# Substitutions in a minibinder against a TfoX N-terminal domain

The surface this binder covers is a patch of strands and loops bearing aromatic and aliphatic side chains, bordered by a lysine-rich helical stretch. It belongs to a TfoX N-terminal domain-containing protein from Rhodobacterales. All structures and binding outcomes here come from computational prediction, and none has been measured.

Target sequence: MPASPELIAHARDLFADIGEITVGGLFGGSALYVEGDVMFACIIAGTIYMKSDGTTQADFINAGSAPFTYPKANGETIVASLMSLPESASDDPDEARDWARLSYAPALKATEKKRIAKARKAAQKAAKS

Starting binder sequence: SMSKEELKEYFRKQFEIYKEKYEEFKKEGSTEDINDLFDKLGDFFIFLTDEEELKDELLEKLENASEDEKFDILFEMLKKVLYNQ

Predicted structure:
């Protein structure tokens, strides 16, 4: 189910100070990008999730965040690369901005790997022509 | 918030919706829409995992794939992350 326009607008307002936010479709939810292609957050099933990695997960956990989890036959898959936005930040754009800035580095690292792959693919196509 | 059963059904429906979108774009010859669809699925995959080996596996499979194989590869890798297969 796509995020409501109201939730999308709220998320844009929360993160406005980090740069120009664009929103795209994401498997029935919404993806939030900065710099055009750096997906630093998403909205899945009404919850804002922030990109995370091993360098940031403790900060999110200490603030009360939980990872995205997905049910499977024998328990759950824990998607620790997605940590919920701390509840304290939901109505606090200054705090939300700080979380988005924390998520920027892991998001950029993921984006750079994809950028390199796309550049290699484009070069291969050009050489083949 | 969604129950476990609701979340499973939500993603099952999303996989079906994206398959239908892909088949429709193929039928229409909408190459730009197909590439955009692949880009969004790839974005979702690299967002869902922090494991460099999984990201490398996706990129290697896509590099070696024909255009006709890419949709199945993206779906397979997304299911691997979500279902731990």
């Amino acid at each position: 189910m796509p995020a409501s326009p109201e939730l999308i607008a709220h998320a844009r307002d929360l993160f406005a100070d980090i740069g120009e936010i664009t929103v795209g479709g994401l498997f029935g939810g919404s993806a939030l990008y900065v710099e055009g292609d750096v997906m630093f957050a998403c909205i899945i099933a009404g919850t804002i999730y922030m990109k995370s990695d091993g360098t940031t997960q403790a900060d999110f956990i200490n603030a009360g965040s939980a990872p995205f989890t997905y049910p499977k036959a024998n328990g759950e898959t824990i998607v620790a690369s997605l940590m919920s936005l701390p509840e304290s930040a939901s109505d606090d754009p200054d705090e939300a901005r700080d979380w988005a800035r924390l998520s920027y580095a892991p998001a950029l690292k993921a984006t750079e790997k994809k950028r390199i792959a796309k550049a290699r693919k484009a070069a291969q196509k050009a050489a083949k022509s | 918030s969604m129950s476990k059963e609701e979340l499973k059904e939500y993603f099952r429906k999303q996989f079906e919706i994206y398959k239908e979108k892909y088949e429709e774009f193929k039928k229409e010859g909408s190459t730009e829409d197909i590439n955009d669809l692949f880009d969004k699925l790839g974005d979702f995959f690299i967002f869902l995992t922090d494991e460099e080996e999984l990201k490398d596996e996706l990129l290697e499979k896509l590099e070696n794939a024909s255009e006709d194989e890419k949709f199945d590869i993206l779906f397979e890798m997304l299911k691997k992350v979500l279902y731990n297969q």

The binder has 85 residues and four helices. Helix 1 lies against the target's Phe27, Phe68, Tyr70 and Pro71, while helix 2 reaches Leu26, Met39 and Lys51. Helix 3 faces the target's lysine-rich stretch, and helix 4 meets its Tyr70. Each design is compared with the baseline, the best design so far, which at first is the starting binder.

## 1. Leu7 to Phe

Replacing Leu7 with Phe in binder helix 1 is predicted to be damaging. Leucine packs against the target's Phe68 and Tyr70, whereas phenylalanine keeps only Tyr70. The binder's nearby Phe11 also loses Phe68, suggesting that the larger, rigid ring disturbs how this helix sits. Leu7 stays.

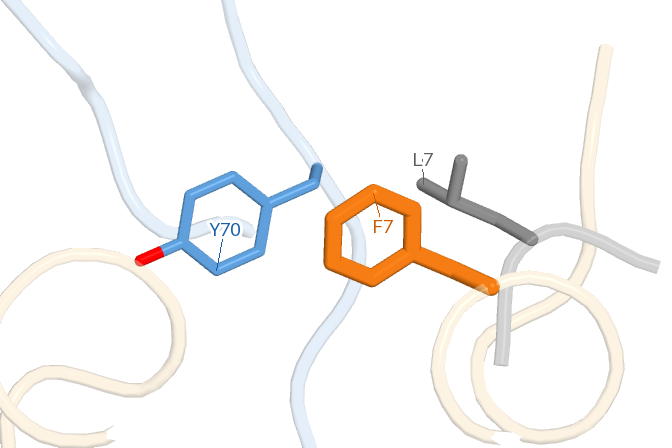
Leu7 to Phe beside the target's Tyr70, with the old binder overlaid on the new pose, the old side chain gray, the new one orange and the target blue. In every panel, a dashed line is a polar contact in that particular model; only those that persist from model to model count as bonds in the text.

## 2. Tyr18 to His and Val81 to Ile

With Tyr18 changed to His in helix 1 and Val81 to Ile in helix 4, the design scores below the baseline. Histidine still rests against the target's Phe27 but lacks tyrosine's hydrogen bond to that residue's backbone, perhaps because it is shorter. Position 81 only grazes the target's Thr77 in either form. The lost bond is a plausible cause, though the substitutions are not tested separately. Neither is kept.

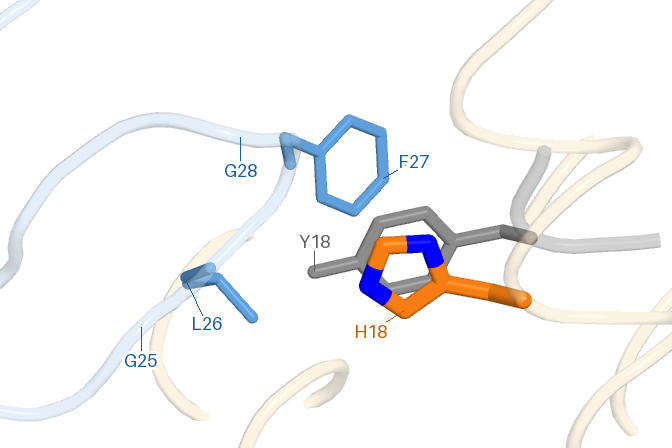
Tyr18 to His, with target residues Gly25, Leu26, Phe27 and Gly28.

## 3. Asp50 to Asn

Changing Asp50 to Asn, in the loop after binder helix 2, is predicted to be advantageous. Aspartate places a negative charge close to the target's Asp53. Asparagine is similar in shape but neutral, and can donate hydrogen bonds as well as accept them. It remains against the target's Asp53 and Ser81 and adds hydrogen bonds to Lys51 and the backbone of Ser52.

Relief of repulsion and the new bonds probably outweigh losses elsewhere, including the hydrogen bond from the binder's Tyr83 to the target's Tyr70. This design becomes the baseline.

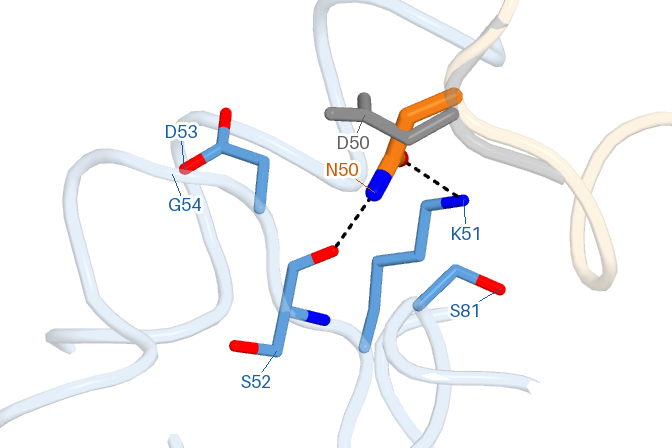
Asp50 to Asn, with target residues Lys51, Ser52, Asp53 and Ser81.

## 4. Glu63 to Arg and Leu82 to Val

Substituting Glu63 with Arg in the loop after helix 3, and Leu82 with Val in helix 4, gives a much poorer predicted binder. Glutamate lightly contacts the target's Arg120 and Gln124, while arginine finds no stable partner and brings positive charge toward an already basic region. The shorter Val82 still packs against the target's Tyr70, but the backbone hydrogen bond at this position moves from Thr77 to Tyr70. Either substitution could be responsible, and both are dropped.

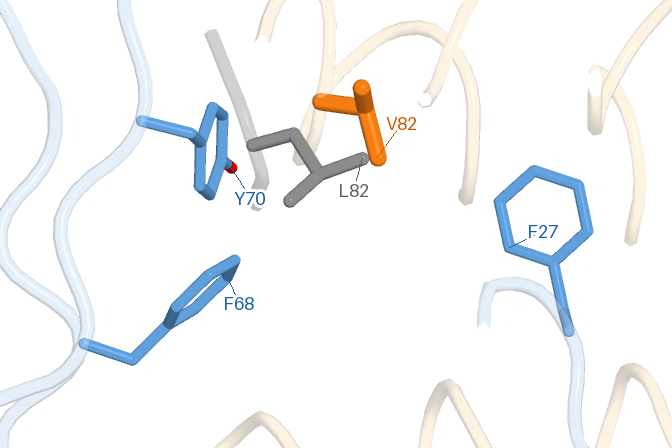
Leu82 to Val, with target residues Phe27, Phe68 and Tyr70.

## 5. Phe15 to Leu and Asn84 to Trp

The design combining Phe15 to Leu in helix 1 with Asn84 to Trp in the binder's tail scores far below the baseline. Leucine still touches the target's Phe27, though it cannot offer contact between aromatic rings. Position 84 trades the target's Thr77 for Lys72, and the binder's Leu7 loses the target's Tyr70. These shifts do not clearly explain so large a drop, and the baseline stands.

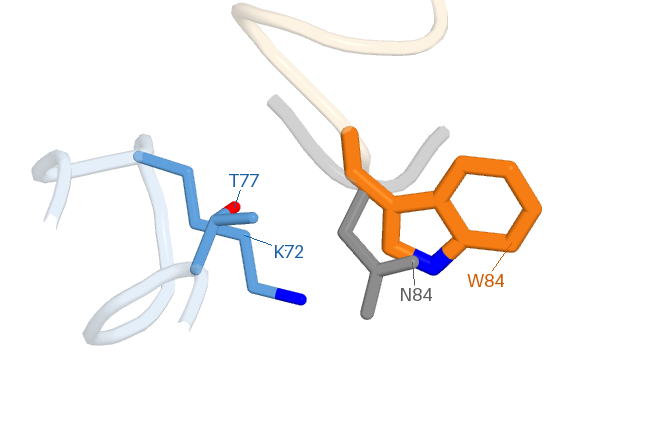
Asn84 to Trp, with target residues Lys72 and Thr77.

## 6. Phe44 to Trp

Phe44 to Trp, in binder helix 2, yields a poorer predicted binder. Both rings pack against the target's Leu26 and Phe27, and tryptophan also reaches its Ile44. However, the binder's Tyr10 loses a hydrogen bond to the backbone of the target's Gly28. The larger ring may fit less comfortably despite touching more of the target, so Phe44 is retained.

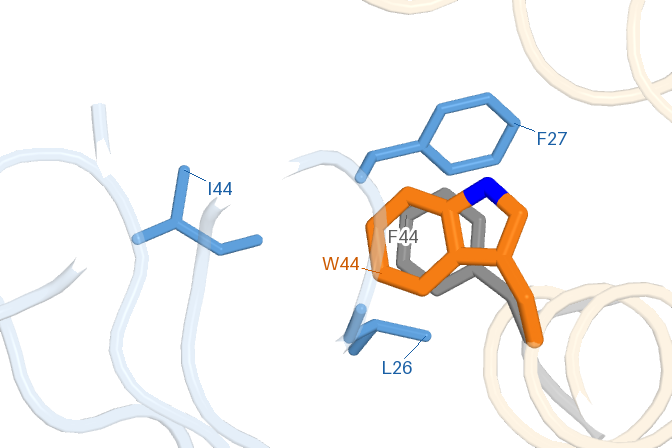
Phe44 to Trp, with target residues Leu26, Phe27 and Ile44.

## 7. Phe47 to Thr

Near the end of binder helix 2, Phe47 to Thr is predicted to be damaging. Phenylalanine lies against the target's Met39, Phe40, Ala41, Cys42, Lys51 and Leu82. Threonine keeps Met39, Lys51 and Leu82, and its backbone bonds to Ser81 instead of Lys51. The binder's Ile46 also loses its backbone bond to Lys51. A polar hydroxyl may suit this largely nonpolar site poorly. The substitution is discarded.

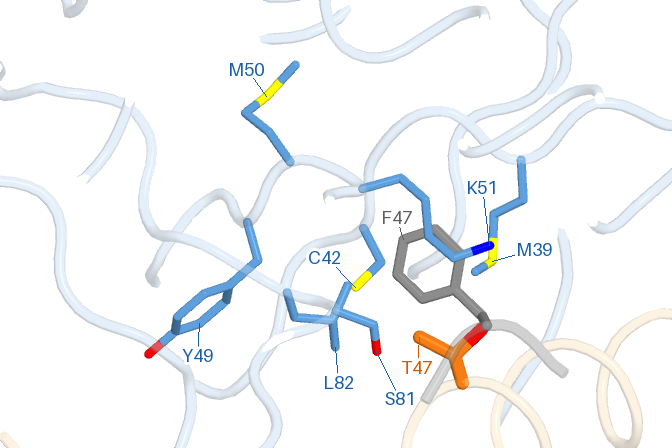
Phe47 to Thr, with target residues including Met39, Cys42, Lys51, Ser81 and Leu82.

## 8. Tyr18 to Glu and Phe47 to Leu

Pairing Tyr18 to Glu in helix 1 with Phe47 to Leu in helix 2 is predicted to be severely damaging. Glutamate sets a charge against the target's Phe27 and, unlike the tyrosine hydroxyl, cannot ordinarily donate a hydrogen bond to its backbone. Leucine preserves much of the packing at position 47, giving up the target's Phe40 and Ala41 but adding Leu26. Design 2 loses the same tyrosine bond, which casts suspicion on position 18 without isolating it. Neither substitution is carried forward.

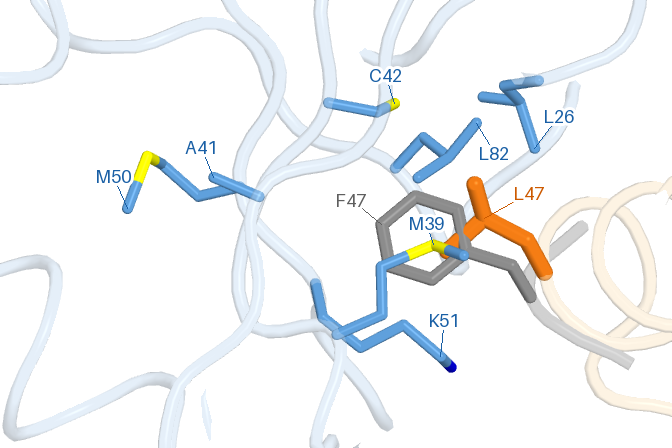
Phe47 to Leu, with target residues including Leu26, Met39, Cys42, Lys51 and Leu82.

## 9. Leu41 to Met and Phe47 to Ile

Together, Leu41 to Met and Phe47 to Ile, both in helix 2, are predicted to be tolerated, scoring about level with the baseline. Methionine only brushes the target's Phe27, where leucine sits firmly. Isoleucine contacts the target's Leu26, Met39 and Leu82, and the binder shifts its position. In this arrangement, at least, position 47 appears not to need a ring. With no gain, the baseline is unchanged.

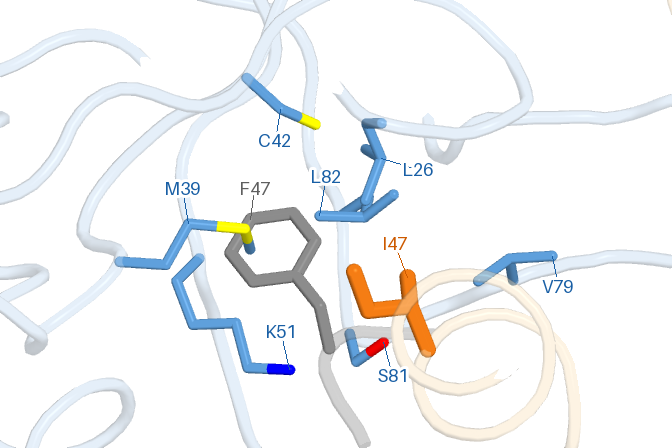
Phe47 to Ile, with target residues including Leu26, Met39, Cys42, Lys51 and Leu82.

## 10. Leu41 to Met

On its own, Leu41 to Met in helix 2 leaves predicted binding essentially unchanged. Contact with the target's Phe27 again becomes slight, so close packing from this position seems dispensable. The result also suggests that Ile47 is roughly neutral in design 9. The baseline keeps Leu41.

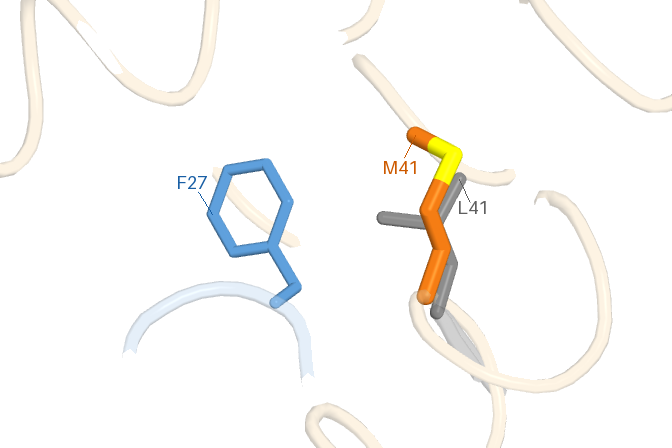
Leu41 to Met beside the target's Phe27.

## 11. Ile46 to Val

Shortening Ile46 to Val in binder helix 2 scores below the baseline. Isoleucine packs against the target's Ala110 and Lys114, and its backbone bonds to Lys51. Valine, just one carbon smaller, holds no lasting contact with the target. The salt bridge from the binder's Asp39 to the target's Lys118 also disappears. Isoleucine's reach probably helps seat the binder against this target helix, and it stays.

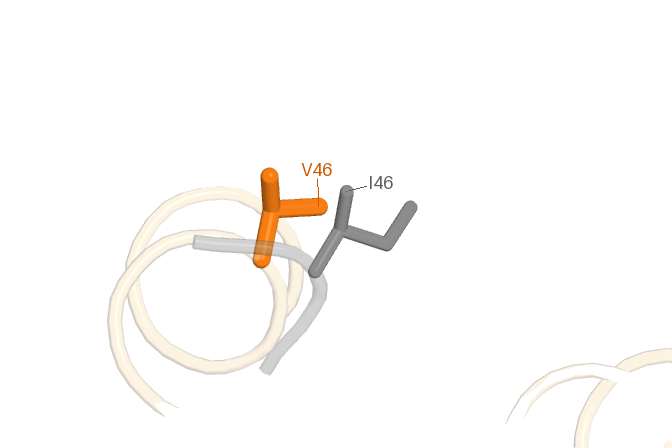
Ile46 to Val, with the old binder overlaid on the new pose and no target residue near enough to be drawn.

## 12. Leu7 to Tyr and Phe44 to Ile

Leu7 to Tyr in helix 1, combined with Phe44 to Ile in helix 2, makes a poorer predicted binder. Tyrosine keeps the target's Tyr70 and Pro71 but loses Phe68, as phenylalanine does in design 1. Isoleucine keeps the target's Leu26 but loses Phe27. Each substitution gives up an aromatic partner, so both may contribute, and both are set aside.

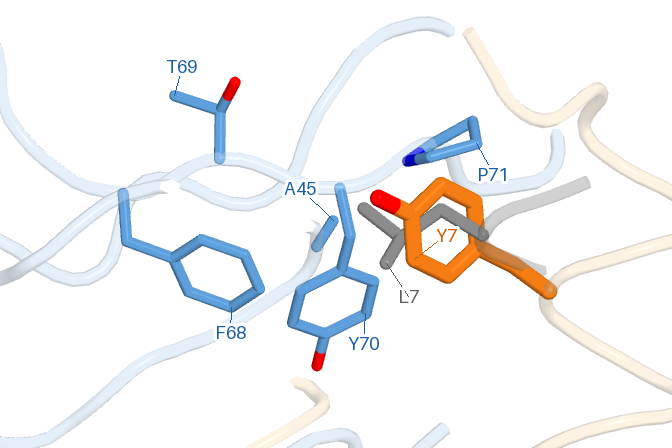
Leu7 to Tyr, with target residues including Phe68, Tyr70 and Pro71.

## 13. Ile46 to Glu

Converting Ile46 to Glu in helix 2 is predicted to be damaging. The backbone bond to the target's Lys51 survives, but packing against Ala110 and Lys114 is lost, and no salt bridge to Lys114 replaces it. As with valine, the binder's Asp39 loses the target's Lys118. A lysine offers a hydrocarbon stem as well as a charge, and nonpolar contact seems to matter more here. Ile46 remains.

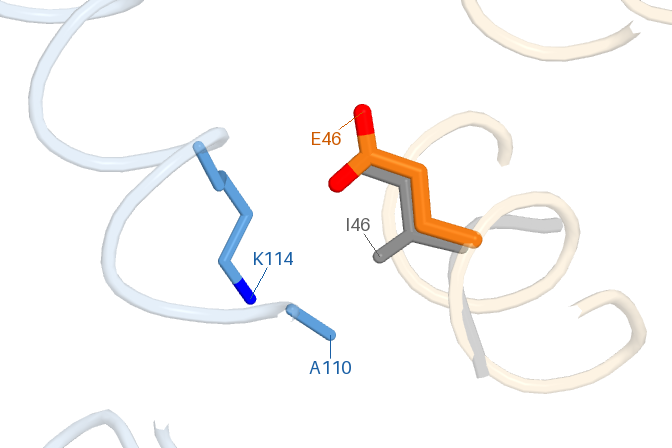
Ile46 to Glu, with target residues Ala110 and Lys114.

## 14. Lys8 to Glu and Phe44 to Met

A design carrying Lys8 to Glu in helix 1 and Phe44 to Met in helix 2 scores below the baseline. Position 8 loses its faint contact with the target's Tyr70 and Pro71, while methionine preserves packing against Leu26 and Phe27. A flexible chain may fill this site less well than a flat ring, but the contacts leave the cause unsettled. Neither substitution is adopted.

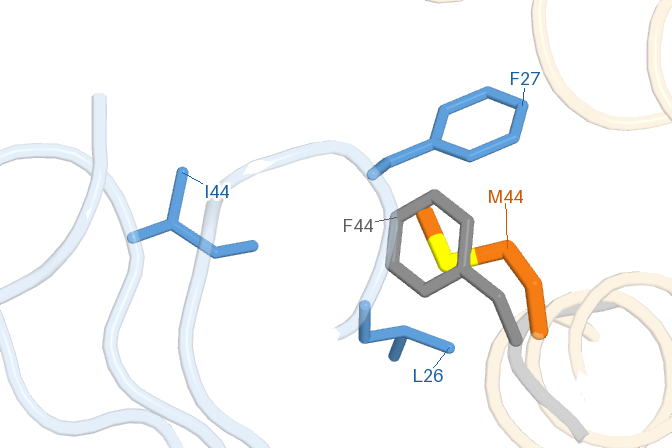
Phe44 to Met, with target residues Leu26, Phe27 and Ile44.

## 15. Lys40 to Asp and Phe47 to Ala

Lys40 to Asp with Phe47 to Ala, both in helix 2, gives a much better predicted binder. Lysine only skims the target's Gly25 and Leu26, whereas aspartate packs against Leu26 and hydrogen bonds to the backbone of Phe27. A short carboxylate is well suited to accepting such a bond from a loop.

Alanine gives up much of the ring's packing but keeps the target's Met39 and Leu82, and its backbone bonds to both Lys51 and Ser81. The binder's Leu48 gains the target's Phe68 and Val79, and its Tyr18 adds a bond to the backbone of the target's Gly28. The small, nonpolar alanine may let the helix settle more snugly, but neither substitution is tested alone, so the credit belongs to the pair. This design becomes the baseline.

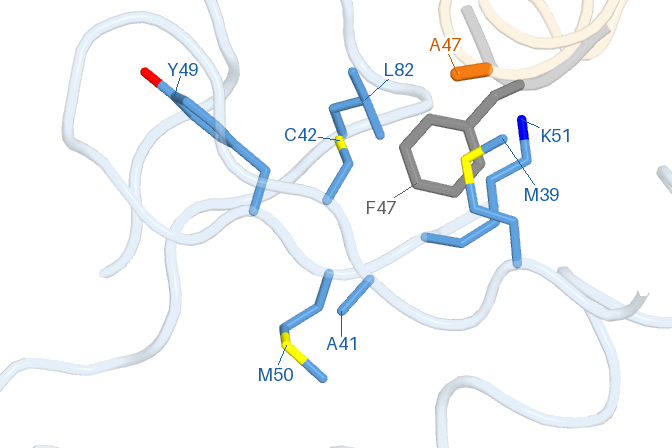
Phe47 to Ala, with target residues including Met39, Ala41, Cys42, Lys51 and Leu82.

## 16. Glu60 to Ser

In binder helix 3, Glu60 to Ser is predicted to be tolerated, with no appreciable change. Neither side chain makes persistent contact with the target, which probably explains why removing the charge matters so little. The baseline retains Glu60.

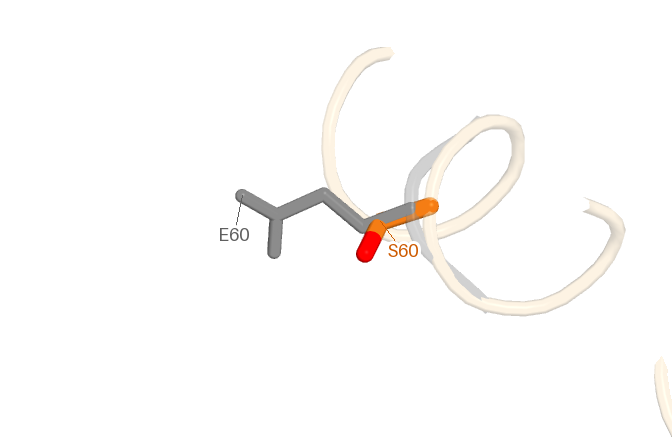
Glu60 to Ser, with no target residue near enough to be drawn.

## What the predictions favor for this target

The best design is design 15, which carries Lys40 to Asp, Phe47 to Ala and Asp50 to Asn. It scores far above the starting binder, and its interface is predicted with confidence.

Final binder sequence: SMSKEELKEYFRKQFEIYKEKYEEFKKEGSTEDINDLFDDLGDFFIALTNEEELKDELLEKLENASEDEKFDILFEMLKKVLYNQ

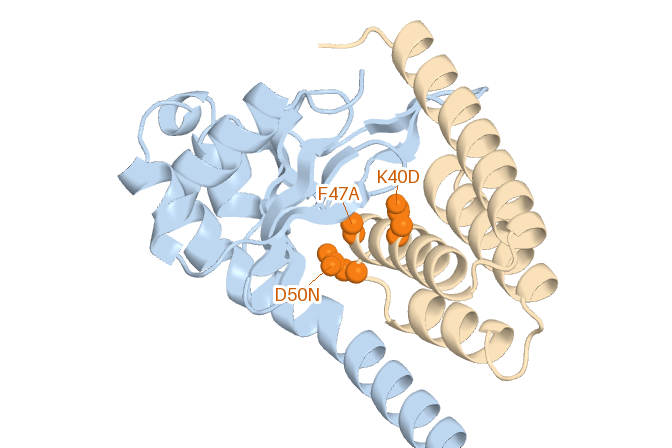
The final complex, with the target pale blue, the binder pale orange and side chains that differ from the start as orange spheres.

The predictions favor nonpolar side chains that fit the target's hydrophobic patch closely. On the binder, these include Leu7 against the target's Phe68 and Tyr70, Phe44 against Leu26 and Phe27, and Ile46 against Ala110 and Lys114. The binder's Phe11, Phe15 and Tyr18 gather around the target's Phe27, with Tyr18 also bonding to its backbone.

They also favor well-placed polar groups: a neutral amide at binder position 50 beside the target's Asp53, and Asp40 near the Phe27 loop in combination with a small Ala47. The binder's Asp43, Glu52 and Asp56 form salt bridges with the target's Lys113 or Lys114, although their importance is untested. Binder positions 41 and 60 allow some variation.

On this evidence, a binder should avoid aromatic rings at position 7, extra bulk at 44, a shorter or acidic side chain at 46, threonine at 47 and negative charge at 50. Replacing Tyr18 also looks risky, though it is only tried alongside other substitutions.